# Interface swaps in a minibinder against a conserved protein from Clostridium tyrobutyricum

The target was a conserved protein from Clostridium tyrobutyricum. Its binding site comprised a β-strand and a neighbouring helix.

Target sequence: MNKKEVFINMENEIFRGNLLDVGLDNYGIVYNIYKEFNHEINVEYVSGEDEGKYIKEDYYDLCILLFSFSTIWSQVRRKMIIEKIHRCLNKDGLLYIWDIDKKIGKIFNGDIKILIPGKRLKKIKIRDFNIIQNSSKENTLNIIRKYFDVEEYNFTEDIYYIKAKNRCEKQELKEVSITDINDEN

Starting 63-residue minibinder: MTSDERVELMEKAAAYLARAAKRRYGAPSAAFSLRGDYVYVLFYDKDGRQHAEEYRLEDFRRL

Folding the sequences together gives this model.
Amino acid sequence: MNKKEVFINMENEIFRGNLLDVGLDNYGIVYNIYKEFNHEINVEYVSGEDEGKYIKEDYYDLCILLFSFSTIWSQVRRKMIIEKIHRCLNKDGLLYIWDIDKKIGKIFNGDIKILIPGKRLKKIKIRDFNIIQNSSKENTLNIIRKYFDVEEYNFTEDIYYIKAKNRCEKQELKEVSITDINDEN
Amino acid sequence: MTSDERVELMEKAAAYLARAAKRRYGAPSAAFSLRGDYVYVLFYDKDGRQHAEEYRLEDFRRL
């Protein structure tokens, strides 16, 4: 039985600063990209909901969800995790998501082949047969738009990629008037 | 253009462009990219030829 093969080029990805790697084992892909640009390793790996309780707030420069967000099938938990990531990221921190476009009624059985710096090819095996789960790119966008501004959004039939910037404040922005400067004592 | 507007227009753009490509190329593979206020599309026809296209996102507002 032939599996899907999907190719992703991450050779040009630059992961700098304090990094939060969320989800299942990604076979060291995030770590190997990270170490190309950081002499000291400051990567915290989080899997499972309980491990997230120990993560610093307002600390991380970037958060990576590498084929891990689709493994969270509860819509409530998907929302909670994104809200937590929002709190953990610094001002203007970045969220990166790579995932399968898992729509209701669909399955995914295949390999994601990822080219990383040093011309190394890594592989993530995905076998998702849950036809009732909604982890589509549209569902993901709807969840993250509450806390993040999408900067980049790429997709094919099978997978998607989102790069999004953390919002610092909600919609209630108070305009600072320049006339306050003219209000001389 | 807001981030939310860009995403909404991108979804419209992708749907329209996929239908148009089906008519032009049969059932091609496609890769869609949103950057700035532009949509970039790479289609692969049945012969393996690549067709790169660029569209302004604003052009899909009234679709």

All structures, and every gain, loss or lack of change reported here, were computational estimates rather than measurements.

In the starting model, the binder's first strand paired with the target strand through backbone hydrogen bonds from F32 to target F155 and from L34 to target Y153. Its first helix placed M10 and A14 against this aromatic patch and V7 against target L141 and V150, while S3, D4, R6 and E11 made polar contacts. Below, residues numbered up to 63 belong to the binder and higher numbers to the target. Each variant was made from the running best and compared with it.

## The paired strand and the adjoining helix

With L34F, the variant was predicted to be far outperformed by the starting design. L34 had packed against target Y153 within the strand pairing, and with phenylalanine there no reliable binding mode emerged. The rigid ring was probably too bulky for the space beside Y153.

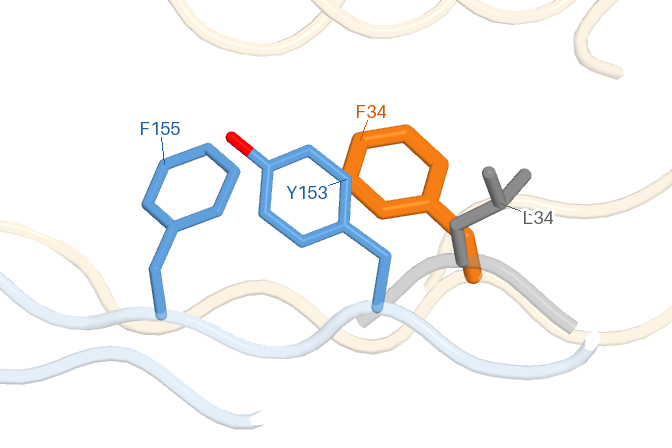
L34F laid onto the earlier pose near target Y153 and F155, with the old side chain in gray, the new one in orange and target residues in blue. These views use one predicted model apiece and draw its polar contacts as dashes; a bond that most other predictions lack is treated as absent in the text.

Given A18K, the binder was expected to bind the target better. Neither alanine nor lysine at this first-helix position made a lasting target contact, but binder E11 gained a salt bridge with target K137. The benefit may therefore have been indirect, although the contacts did not show how it arose. A18K was carried forward.

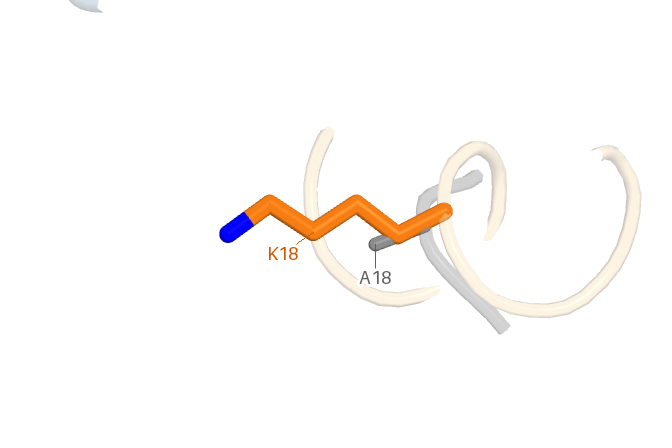
A18K, with no target residue close enough to be drawn.

Predicted affinity after R6A, E11Y, A31P and F32S stood far below that of the running best, and the binder could not be placed reliably. The swaps removed the arginine that hydrogen-bonded to the backbone of target V150 and E151, the charge paired with K137 and the ring packed against F155. Proline may also have distorted the first strand, but no single cause was isolated.

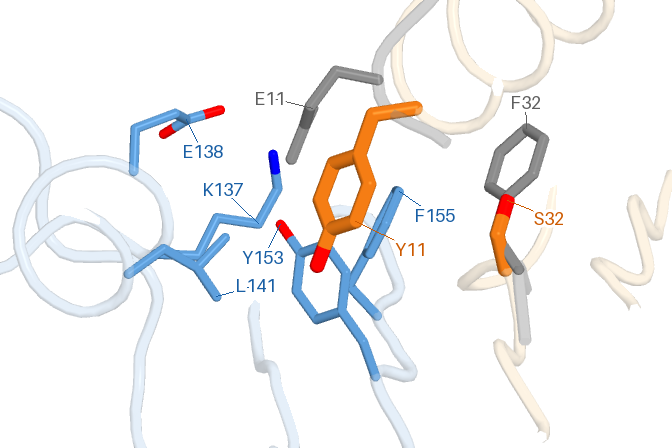
E11Y and F32S laid onto the earlier pose, with target K137, E138, L141, Y153 and F155.

Following E11W, A14R, A31G and F32L, the binder was predicted to bind much less tightly, with no well-defined complex. Tryptophan could not replace the salt bridge from E11 to target K137, and arginine put a long, charged chain where A14 had rested on F155. Either could have contributed, as could the lost ring at position 32 or a more flexible strand at 31.

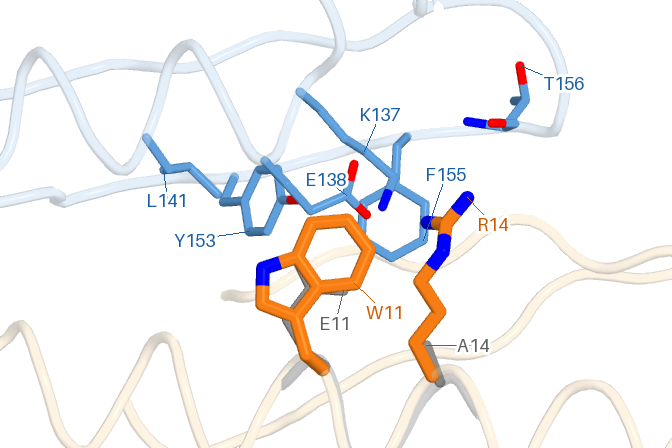
E11W and A14R laid onto the earlier pose, with target K137, E138, L141, Y153, F155 and T156.

Together, Y16F, A21I, S33F and L63Q amounted to a predicted setback. Only position 33 touched the target steadily, and there a hydrogen bond to N154 gave way to packing alone. Binder E11 gained packing against target Y153, but R6 lost its bonds to V150 and E151. The lost hydrogen bonds offered a plausible explanation, although the other swaps could not be excluded.

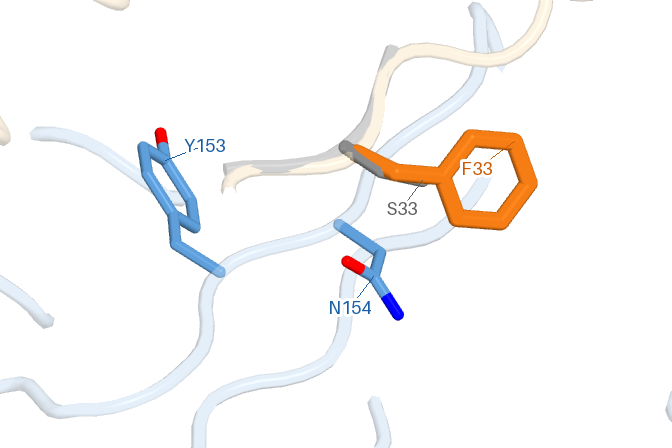
S33F beside target Y153 and N154.

Bearing L34V, the binder was modelled as binding far less strongly and had no dependable position on the target. Valine generally suits strands, but it is shorter than leucine and may have failed to reproduce the packing against target Y153. Taken with L34F, this suggested a narrow size preference.

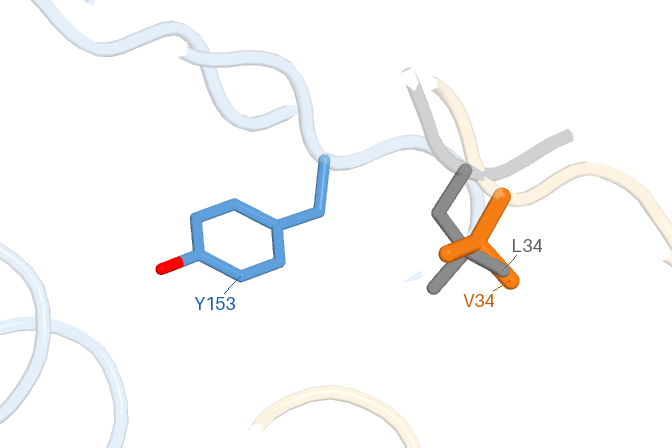
L34V beside target Y153.

## The start of the helix and the strand alongside

Against a variant with D4S, M10V, E11F and L34V, the running best was predicted to be much the better binder. No credible complex formed. The swaps removed the acidic groups that had paired with target R145 and K137, and shortened the side chains at 10 and 34 that had lain against Y153. Because L34V had been damaging alone, the cost of the others remained unknown.

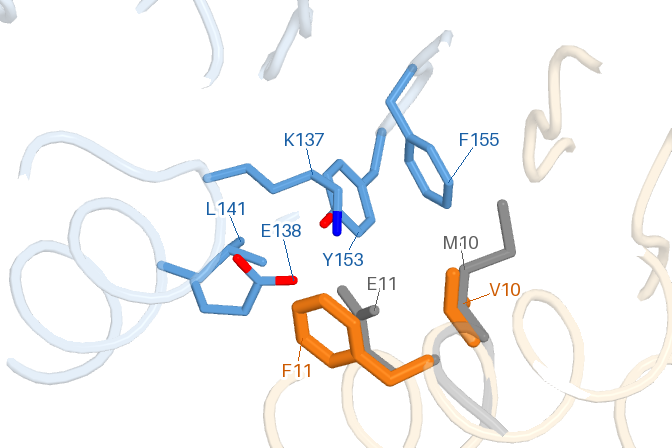
E11F and M10V laid onto the earlier pose, with target K137, E138, L141, Y153 and F155.

Given S3A, D4Q, R6L and G36F, the binder was expected to bind far worse, and its placement became uncertain. S3 and R6 had hydrogen-bonded to the target backbone around V150, which alanine and leucine side chains cannot do, and glutamine lacked the charge that D4 had offered R145. Phenylalanine may also have strained the loop at position 36, which had only grazed target E151.

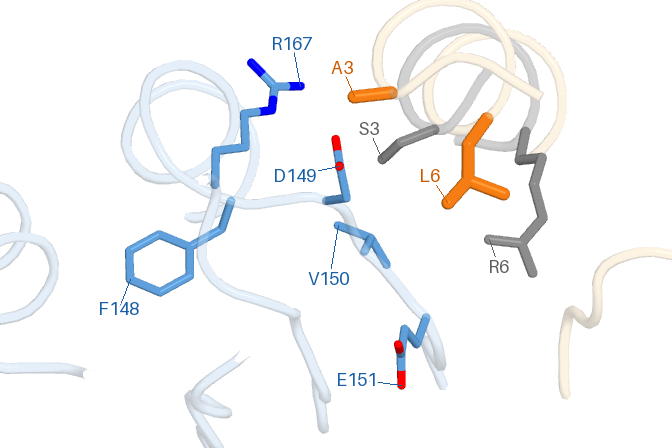
R6L and S3A laid onto the earlier pose, with target F148, D149, V150, E151 and R167.

Computed affinity after D4Y, F32I, S33L and R35N fell far below that of the running best, with no settled binding mode. The original residues had supplied a salt bridge to target R145, packing against F155, a hydrogen bond to N154 and packing against E152, respectively. With helix and strand contacts altered together, the loss could not be assigned to one swap.

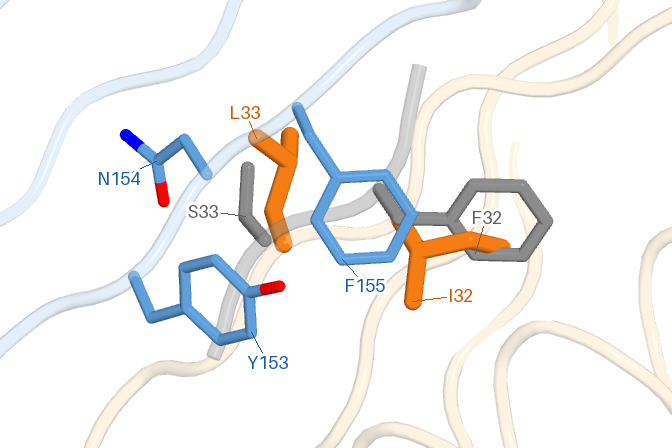
S33L and F32I laid onto the earlier pose, with target Y153, N154 and F155.

## The aromatic patch at target Y153 and F155

Following M10F, the binder was predicted to hold the target much less tightly. Phenylalanine packed against target Y153 and F155, as methionine had, but binder E11 lost its salt bridge with K137. Flexible methionine may have fitted around the target's rings in a way that another ring could not without shifting the helix.

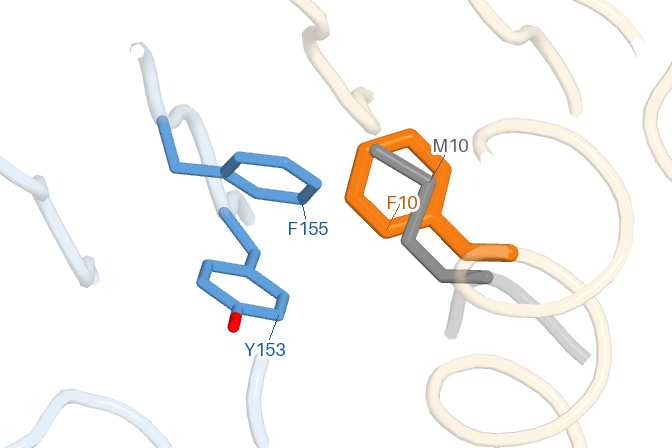
M10F beside target Y153 and F155.

L34Y was a large predicted setback. Where leucine had packed against target Y153, tyrosine left no reliable complex to inspect. The result echoed L34F and supported the inference that this strand position lacked room for an aromatic ring.

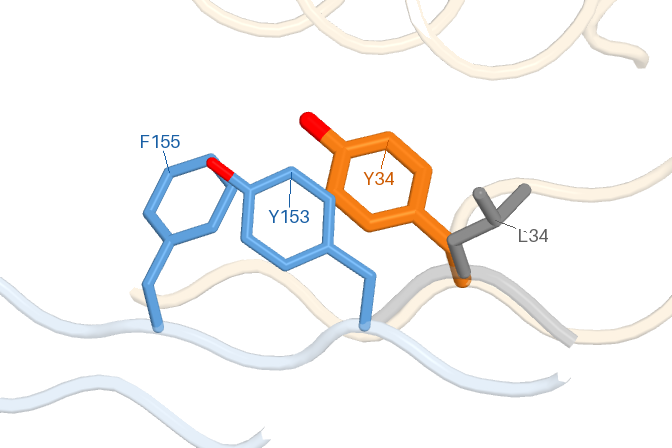
L34Y laid onto the earlier pose, with target Y153 and F155.

Bearing A14M, the binder was computed to bind far less strongly. Alanine had touched only target F155, whereas methionine also reached Y153. Binder E11 gained packing against Y153, and the A30 backbone gained a hydrogen bond to T156. However, both M10 and F32 lost their packing against F155, suggesting that the longer side chain made its contacts by displacing more valuable ones.

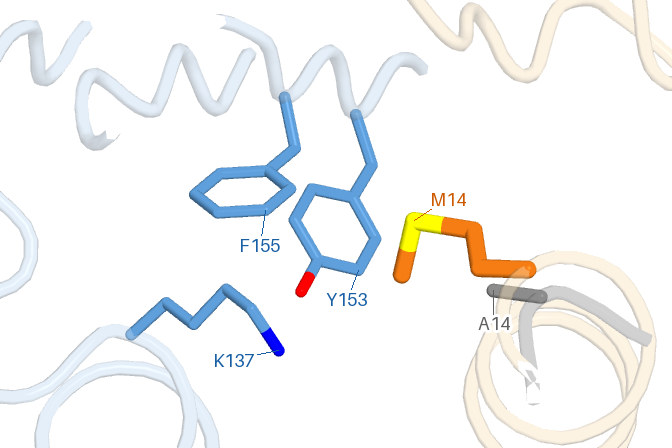
A14M beside target K137, Y153 and F155.

## Polar contacts along the target strand

With R6L, the variant was predicted to be far outperformed by the running best. Arginine had hydrogen-bonded to the backbone of target V150 and E151, whereas leucine made no persistent contact. New packing between binder E11 and target Y153 did not compensate. Position 6 thus appeared to need a long hydrogen-bond donor.

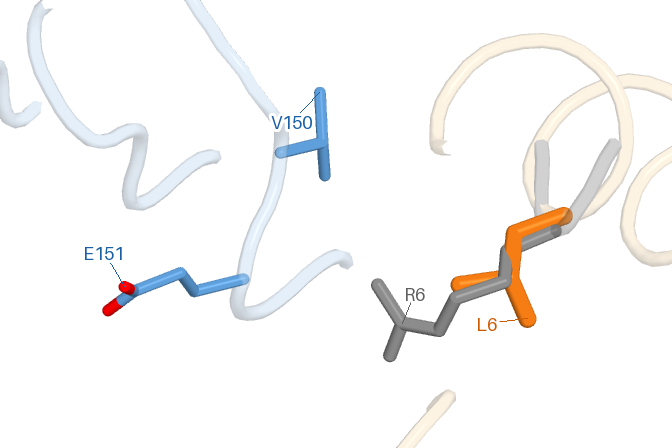
R6L beside target V150 and E151.

Given A31E, S33H, Y38E and R61L, the binder was expected to bind better. E31 packed against target T156, which alanine had only brushed. H33 kept the hydrogen bond to N154 and added packing, combining what serine and phenylalanine had each offered separately. Positions 38 and 61 had no lasting target contact before or after.

Elsewhere, binder D4 gained packing against target R145 and a salt bridge with R167, and E11 gained packing against Y153. R6 lost its bond to E151 but kept the one to V150. Closer contact along the strand was a plausible source of the gain, though no swap was tested alone. All four were carried forward.

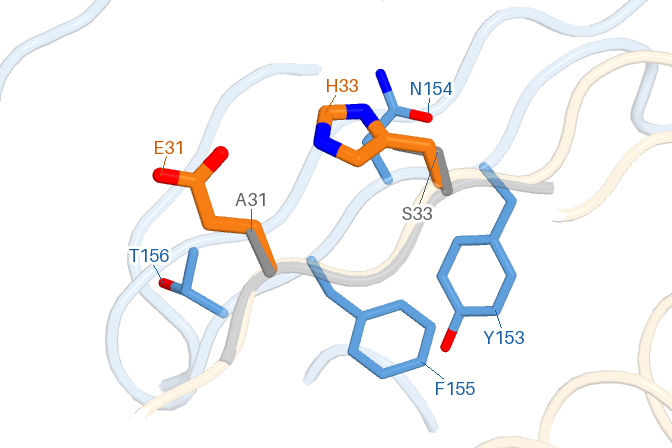
S33H and A31E beside target Y153, N154, F155 and T156.

## The helix and strand faces around target F155

Predicted affinity after T2S, M10F, E31T and E54R stood far below that of the new running best. F10 still packed against target Y153 and F155, and T31 against T156, while positions 2 and 54 stayed out of the interface. Binder L34, however, lost its packing against Y153. M10F was the likeliest cause given its earlier effect alone, and its ring may again have disturbed a neighbour.

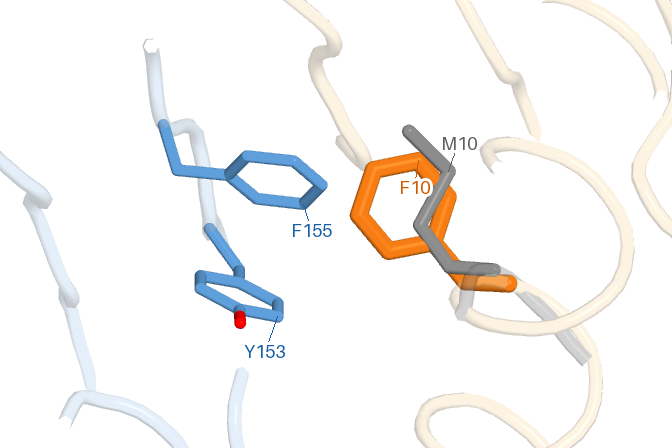
M10F, from the combined variant, beside target Y153 and F155.

Following E11K, A14G, F32I and L34I, the binder was modelled as binding less tightly. Position 11 gave up its contacts with target K137 and Y153, instead packing against L141 and hydrogen-bonding to N142, close to the like charge of R145. G14 scarcely reached F155. The start of the helix gained contacts with target D149 and R145, but S3 lost its packing against D149 and its bond to V150, and D4 lost its bridge to R167.

Both isoleucines preserved the strand pairing and the packing against the target's rings. This fitted a preference for a leucine-sized residue at 34 and hinted that the loss arose in the helix.

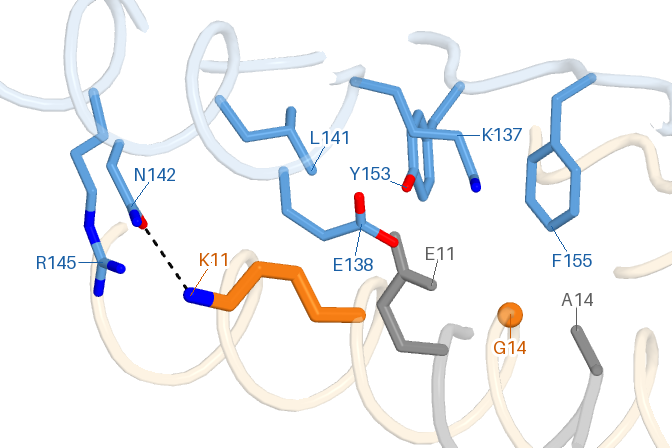
E11K and A14G beside target K137, E138, L141, N142, R145, Y153 and F155.

The combination of A14P, E31D, F32K and R35Y was a large predicted setback that yielded no trustworthy complex. A14 and F32 had both packed against target F155, E31 against T156 and R35 against E152. Proline probably disrupted the helix, and lysine brought a charge to the aromatic patch, but the individual effects were not resolved.

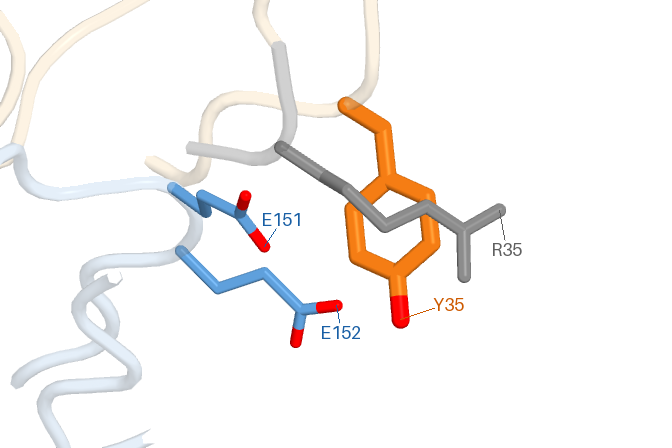
R35Y laid onto the earlier pose, with target E151 and E152.

## The whole interface

The best design overall carried A18K, A31E, S33H, Y38E and R61L and was predicted to bind far better than the starting design. Its interface was modelled with confidence and included a backbone hydrogen bond from binder G36 to target E151.

Best sequence: MTSDERVELMEKAAAYLKRAAKRRYGAPSAEFHLRGDEVYVLFYDKDGRQHAEEYRLEDFLRL

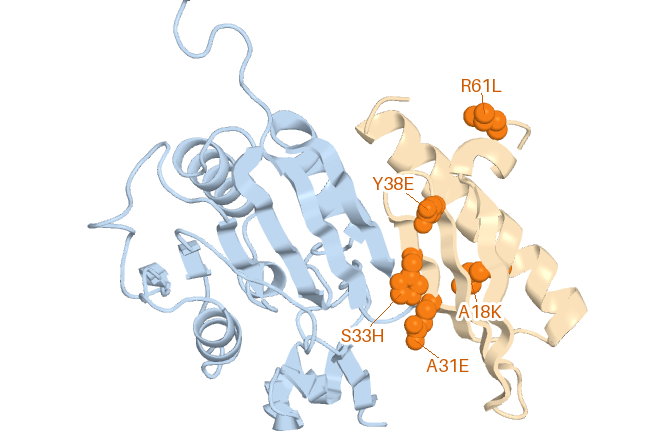
The whole final complex, with the target in pale blue, the binder in pale orange and side chains that differ from the start as orange spheres.

The predictions favored a binder that paired its backbone at positions 32 and 34 with target F155 and Y153 and surrounded those rings with closely sized side chains: flexible methionine at 10, small alanine at 14, phenylalanine at 32 and leucine at 34. Single swaps argued against aromatic rings at 10 or 34, a shorter chain at 34 and a long one at 14, even where the new residue touched more of the target.

Around this core, the predictions favored polar partners: arginine at 6 and serine at 3 for the backbone of target V150, aspartate at 4 for R145 and R167, glutamate at 11 for K137 and Y153, histidine at 33 for N154 and glutamate at 31 for T156. Of these, only position 6 was tested alone. Lysine at 18 also helped without steadily touching the target. Variants that replaced these hydrogen-bonding or charged contacts with hydrophobic residues, reversed the charge at 11 or put proline into the contacting helix or strand were all predicted to bind more weakly.